Mutating an antibody Fv against phosphoribosyl-ATP pyrophosphatase

The target is phosphoribosyl-ATP pyrophosphatase from Coriobacteriia: MGVRTANVQDGNIGQTMEGLAATIHGRREASPEASYTAKLLQGEEDSLLKKVIEEAGEVVMACKDNDRDHIRYEAGDLVYHLLVVLERYGVTIDELAGELNARMK

The starting Fv, with each chain numbered sequentially: VH: EVQLVESGGGLVQPGGSLRLSCAASGYTFTSYAINWVRQAPGKGLEWVGRIETDDGDTQYSGKFKGRFTISADTSKNTAYLQMNSLRAEDTAVYYCARSPQYSGGLRGVWGQGTLVTVSS VL: DIQMTQSPSSLSASVGDRVTITCRSSQSYTDPFPFYYVEWYQQKPGKAPKLLIYKDFNLQSGVPSRFSGSGSGTDFTLTISSLQPEDFATYYCFQYLLDSNTFGQGTKVEIK

All structures and binding effects described here are computed predictions, not measurements.

Problem: Light Pro32 rests against target Tyr80. Would ordering light P32R give me a better binder than I have now?

Solution: No, a worse one is predicted. Arginine gives up Tyr80 and only grazes target Thr23 and Arg27, whose positive charge may make it a poor neighbour.

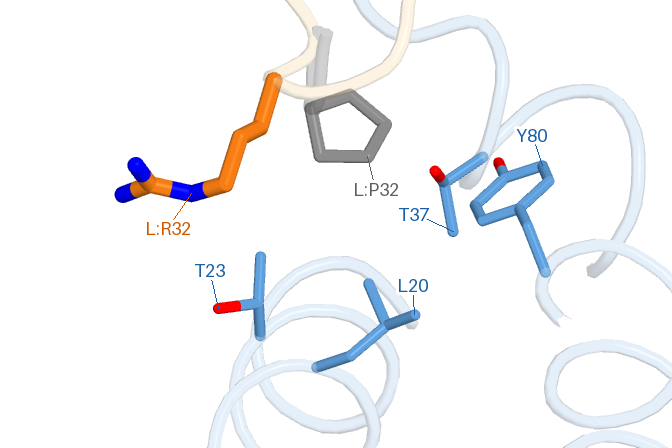
Light P32R near target Thr23 and Tyr80, with the old side chain gray, the new one orange and target residues blue. The close-ups each come from a single predicted structure, whose polar contacts are dashed; the text counts only contacts that most of the models share.

Problem: Light Tyr54, in the framework, hydrogen-bonds to target Asp65 and leans on His70. Does light Y54H leave binding intact?

Solution: No, it impairs predicted binding. Histidine hardly meets target His70 and is probably too short to reach Asp65.

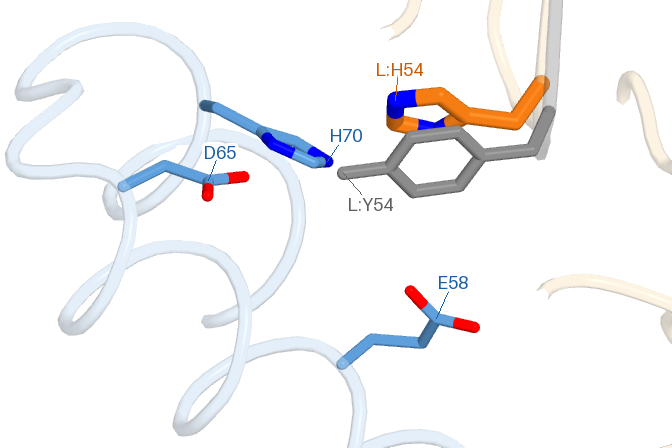
Light Y54H near target Asp65 and His70.

Problem: Heavy Ser103 touches target Glu54, heavy Gly104 brushes it, and light Phe33 lies against target Tyr80. Is heavy S103G/G104S with light F33I a neutral change?

Solution: No, it is predicted to be very detrimental. No reliable bound arrangement emerges, and the blame cannot be divided among the mutations.

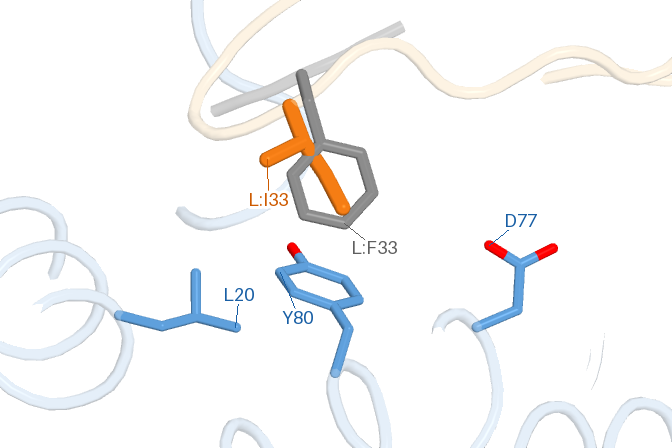
Light F33I near target Leu20, Asp77 and Tyr80.

Problem: Light Phe35 contacts target Tyr36 and Tyr80. What's the verdict on light F35L?

Solution: Unfavourable, with much weaker binding expected. Losing the aromatic contacts may matter, but the modelled complex is too uncertain to confirm this.

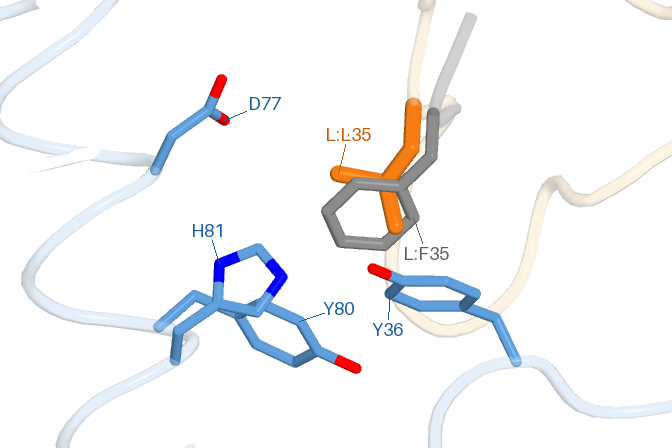
Light F35L near target Tyr36 and Tyr80.

Problem: Light Phe35 and Leu97 share target Tyr36. Would ordering light F35Y/L97V give me a better binder?

Solution: No, a far worse one is predicted. The Fv has no dependable placement, so the effects of the added hydroxyl and the shortened side chain remain unclear.

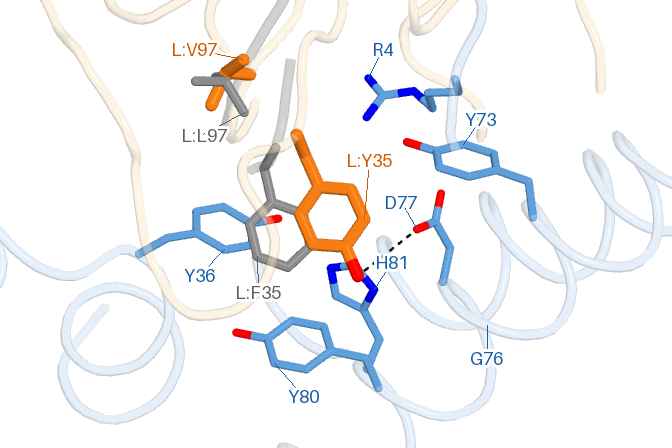
Light F35Y/L97V near target Tyr36, Tyr80 and His81.

Problem: Light Tyr37 lies along target Lys51 and hydrogen-bonds to both it and Glu55. Does light Y37W leave binding intact?

Solution: No, computed binding weakens, and the starting design stays. The new geometry is uncertain, but a bulkier ring without the hydroxyl plausibly cannot serve both charged partners.

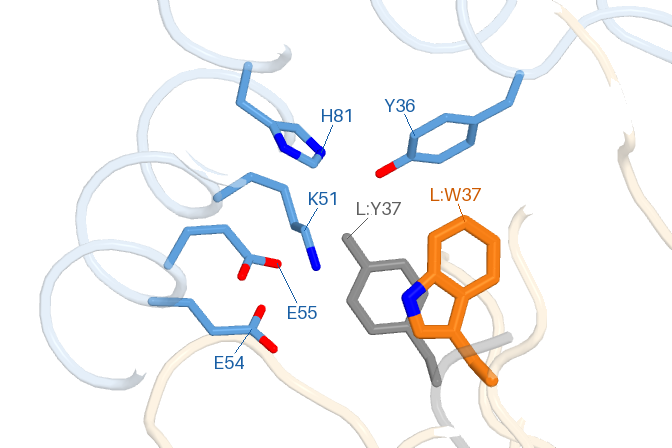
Light Y37W near target Lys51 and Glu55.

Problem: Heavy Pro100 has no lasting target contact, while light Pro32 touches target Tyr80. Is heavy P100R with light P32V a neutral change?

Solution: No, it is predicted to be beneficial, and both mutations are kept. Heavy Arg100 forms a salt bridge with target Glu58, hydrogen-bonds to the Glu54 backbone and covers Gly57. Light Val32 settles against target Thr23 and Arg27, and light Phe35 gains target Asp77 and His81. Charge pairing and compact packing may both help, though neither is tested alone.

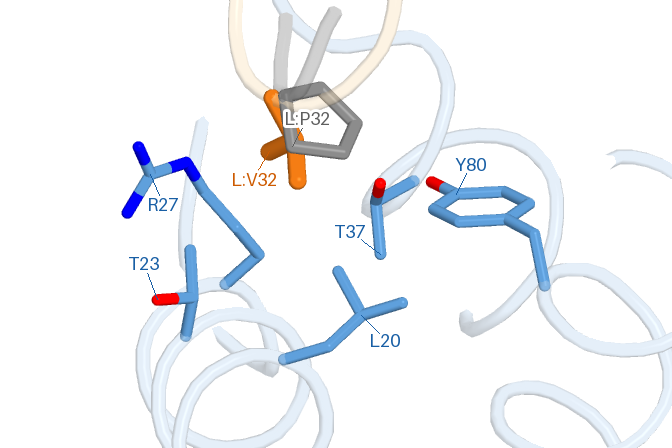
Light P32V near target Thr23, Arg27 and Tyr80.

Problem: Heavy Arg100 and Arg107 both pair with target Glu58, and light Phe57 touches target Gly2, Arg4 and Tyr73. What's the verdict on heavy R100V/R107Y with light F57Y?

Solution: Unfavourable, with predicted binding far below the best design so far and no trustworthy structure. Removing both positive partners of Glu58 is a likely cause, although the light mutation may contribute.

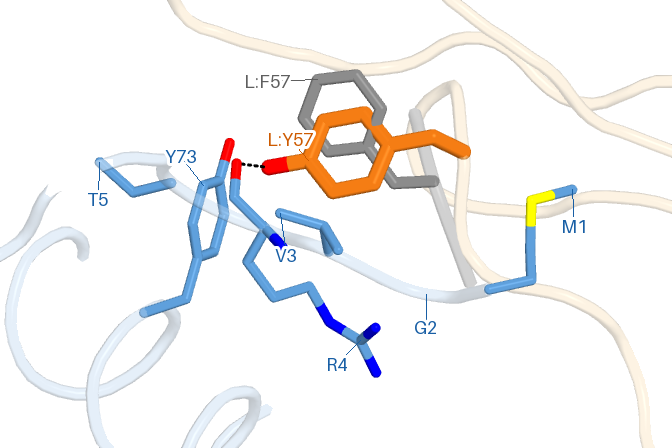
Light F57Y near target Gly2, Arg4 and Tyr73.

Problem: Light Thr30 and Val38 make no steady contact, while light Phe35 now touches target Tyr36, Asp77, Tyr80 and His81. Would ordering light T30D/F35V/V38I give me a better binder?

Solution: Yes, a better one is predicted, and all three carry forward. Light Asp30 makes a backbone-to-backbone hydrogen bond with target Ala34, light Val35 keeps only target Tyr36, and light Ile38 still has no steady partner. Light Phe33 gains target Gly76. Since leucine at light 35 fares badly in an earlier round, the gain may reflect the whole loop settling differently rather than a simple preference for smaller residues.

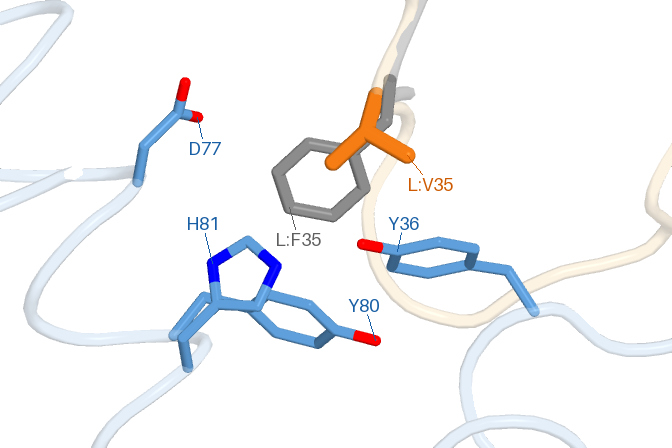
Light F35V near target Tyr36, Asp77, Tyr80 and His81.

Problem: Light Phe33 sits against target Gly76, Asp77 and Tyr80. Does light F33W leave binding intact?

Solution: Yes, and it improves predicted binding, so it is kept. Tryptophan retains those contacts, reaches target Leu20 and hydrogen-bonds to Asp77. Its larger ring and NH donor apparently outweigh the loss of hydrogen bonding between light Asp31 and target Thr37.

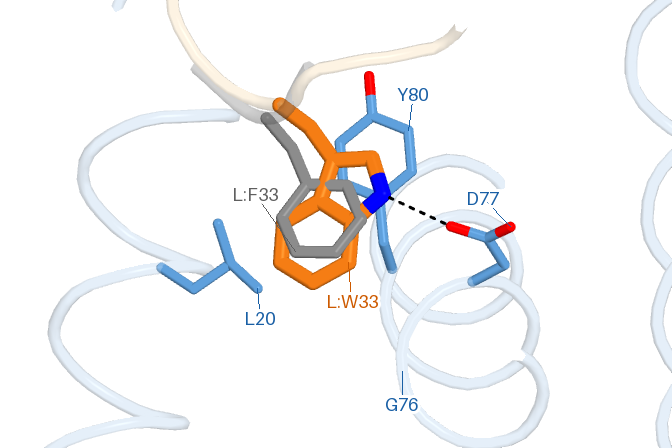
Light F33W near target Leu20, Gly76, Asp77 and Tyr80.

Problem: Heavy Arg100 contacts target Gly57, Glu58 and Met61, light Val32 meets target Thr23 and Arg27, and light Leu98 meets target Tyr36 and Lys39. Is heavy R100D with light V32Y/L98D a neutral change?

Solution: No, it is computed to be strongly detrimental. Light Tyr32 adds a hydrogen bond to target Thr37, and light Asp98 a salt bridge to target Lys39, though it loses Tyr36. Heavy Asp100, however, puts a negative charge beside target Glu58, a repulsion that may outweigh the gains.

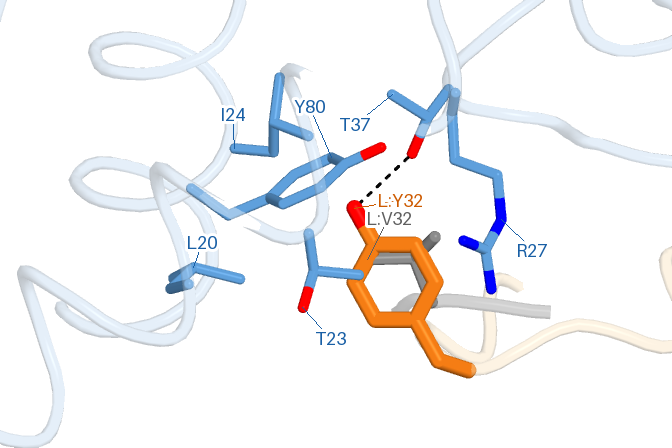
Light V32Y near target Thr23, Arg27 and Thr37.

Problem: The backbone of heavy Gly104 now hydrogen-bonds to target Glu54, and light Tyr36 skims target Tyr73. What's the verdict on heavy G104K with light Y36Q?

Solution: Unfavourable, with much weaker modelled binding. Heavy Lys104 loses the bond and scarcely reaches Glu54 despite its opposite charge, while light Gln36 finds no stable contact. Glycine may permit a loop shape that lysine does not.

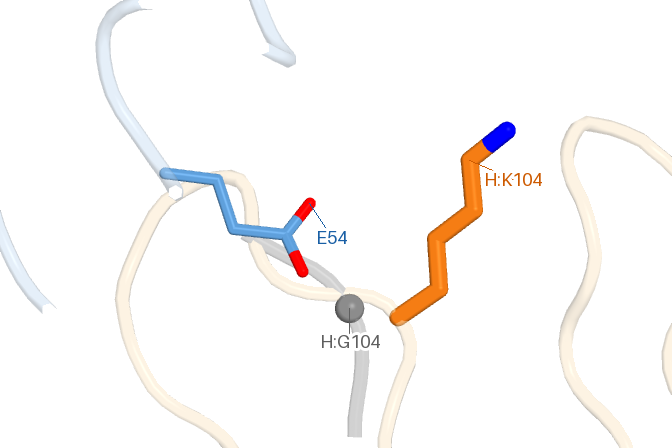
Heavy G104K near target Glu54.

Problem: Light Tyr96 only brushes target Glu54. Would ordering light Y96N give me a better binder?

Solution: No, a worse one is expected. Asparagine makes similarly faint contact, but hydrogen bonds vanish between heavy Gly104 and target Glu54 and between light Asp56 and target Tyr73. New salt bridges to target Lys50 do not compensate. The ring may support neighbouring loops.

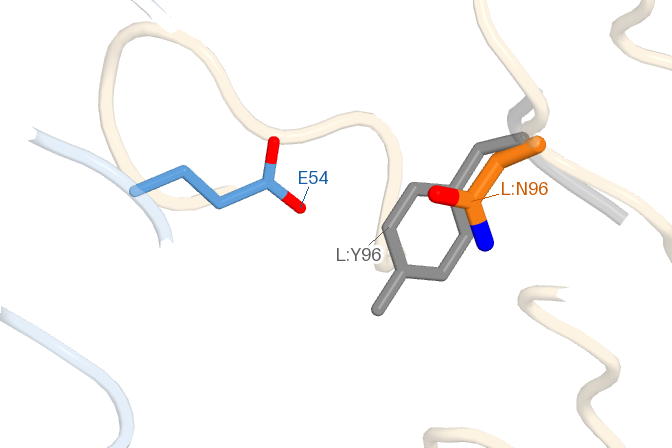
Light Y96N near target Glu54.

Problem: Heavy Gly104 bonds to target Glu54, and light Leu98 rests on target Tyr36 and Lys39. Does heavy G104K with light L98Q leave binding intact?

Solution: No, it severely impairs predicted binding, leaving no credible complex to inspect. Suspicion falls on G104K, which appears in two poor rounds, but it is never tried alone.

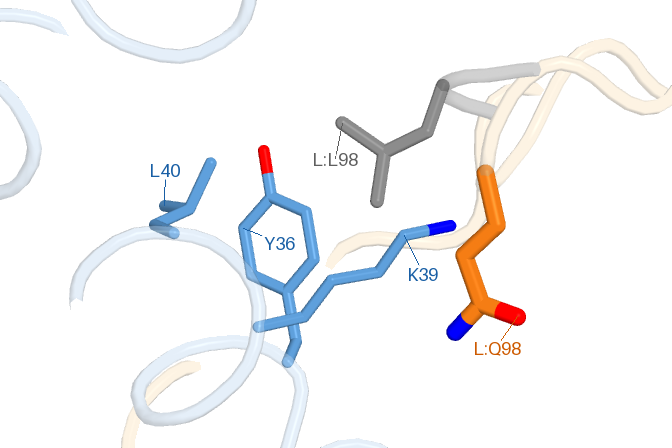
Light L98Q near target Tyr36, Lys39 and Leu40.

Problem: Heavy Tyr102 lies on target Lys50 and Ile53, while light Val35 touches target Tyr36 and light Tyr29 grazes it. Is heavy Y102F with light Y29F/V35K a neutral change?

Solution: No, it is predicted to be highly detrimental. Heavy Phe102 keeps its contacts, light Phe29 has no steady partner, and light Lys35 trades target Tyr36 for a salt bridge to Asp77. The heavy Gly104 bond disappears too. Lysine may be costly to accommodate among the target's rings, though its effect is not isolated.

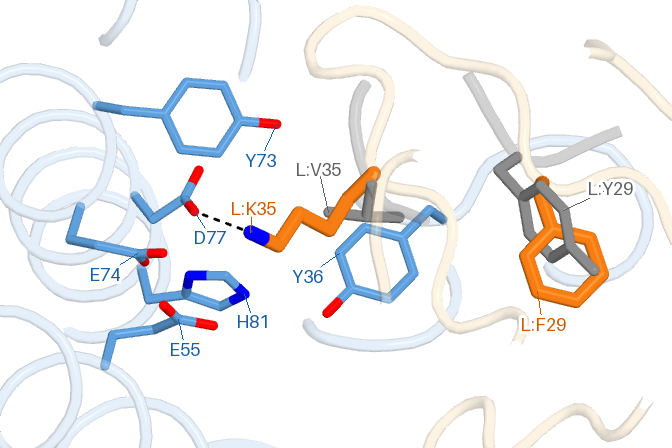
Light Y29F/V35K near target Tyr36 and Asp77.

Problem: Heavy Ser103 sits against target Glu54. What's the verdict on heavy S103R?

Solution: Unfavourable, with far weaker binding predicted. Arginine hardly touches Glu54, and heavy Gly104 loses its bond to that residue. This turn probably needs a small side chain more than a complementary charge.

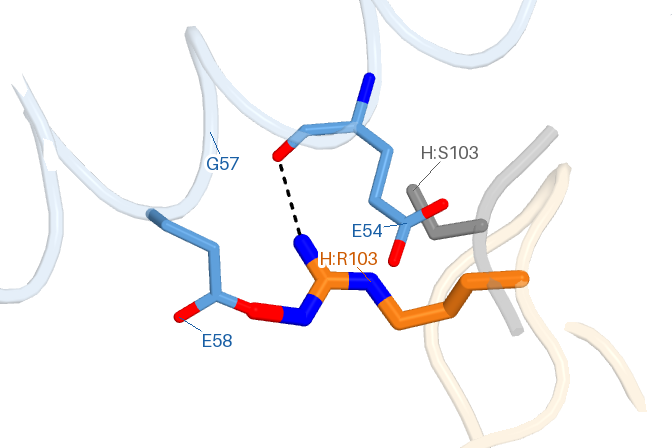
Heavy S103R near target Glu54, Gly57 and Glu58.

Problem: Light Val35 and Leu97 both contact target Tyr36. Would ordering light V35Y/L97I give me a better binder?

Solution: No, a much worse one is predicted. Both retain that contact, and light Tyr35 adds packing and a hydrogen bond with target Tyr80. Elsewhere, heavy Gly104 loses its bond and light Phe57 leaves target Tyr73. The Fv may shift, but the contacts do not fully explain so large a drop.

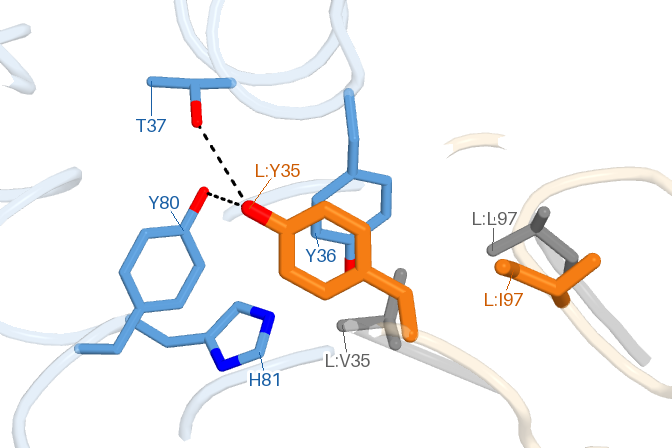
Light V35Y/L97I near target Tyr36 and Tyr80.

The best design overall, predicted to bind far better than the start and with a confidently modelled interface, carries heavy P100R and light T30D/P32V/F33W/F35V/V38I: VH: EVQLVESGGGLVQPGGSLRLSCAASGYTFTSYAINWVRQAPGKGLEWVGRIETDDGDTQYSGKFKGRFTISADTSKNTAYLQMNSLRAEDTAVYYCARSRQYSGGLRGVWGQGTLVTVSS VL: DIQMTQSPSSLSASVGDRVTITCRSSQSYDDVWPVYYIEWYQQKPGKAPKLLIYKDFNLQSGVPSRFSGSGSGTDFTLTISSLQPEDFATYYCFQYLLDSNTFGQGTKVEIK

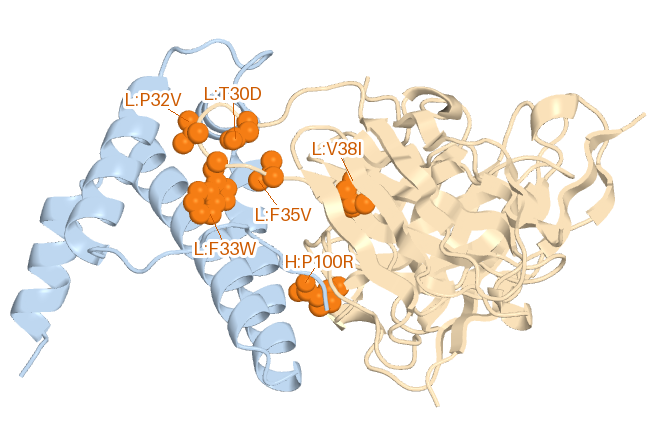
The final complex, with the target pale blue, the binder pale orange and side chains that differ from the start as orange spheres.

On the light chain, the predictions favour tryptophan at 33, against target Leu20, Gly76, Asp77 and Tyr80, the only gain traced to a single mutation. Around it they favour compact valines at light 32 and 35, both introduced alongside other changes, and leucines at light 97 and 98 against target Tyr36. Tyrosines at light 37, 54 and 96 each outperform the replacement tried. Light Asp31 pairs with target Arg27, and light Lys55 with target Glu55, Glu74 and Asp77, though neither is varied.

On the heavy chain, they favour arginines at 100 and 107 facing target Glu58, a ring at heavy 102 over target Lys50 and Ile53, and small residues at heavy 103 and 104 that preserve the backbone bond to target Glu54. They argue against negative charge beside Glu58, long basic side chains in that turn, arginine at light 32, and leucine or, less certainly, tyrosine or lysine at light 35. An added salt bridge is no assurance of better predicted binding when existing contacts are lost.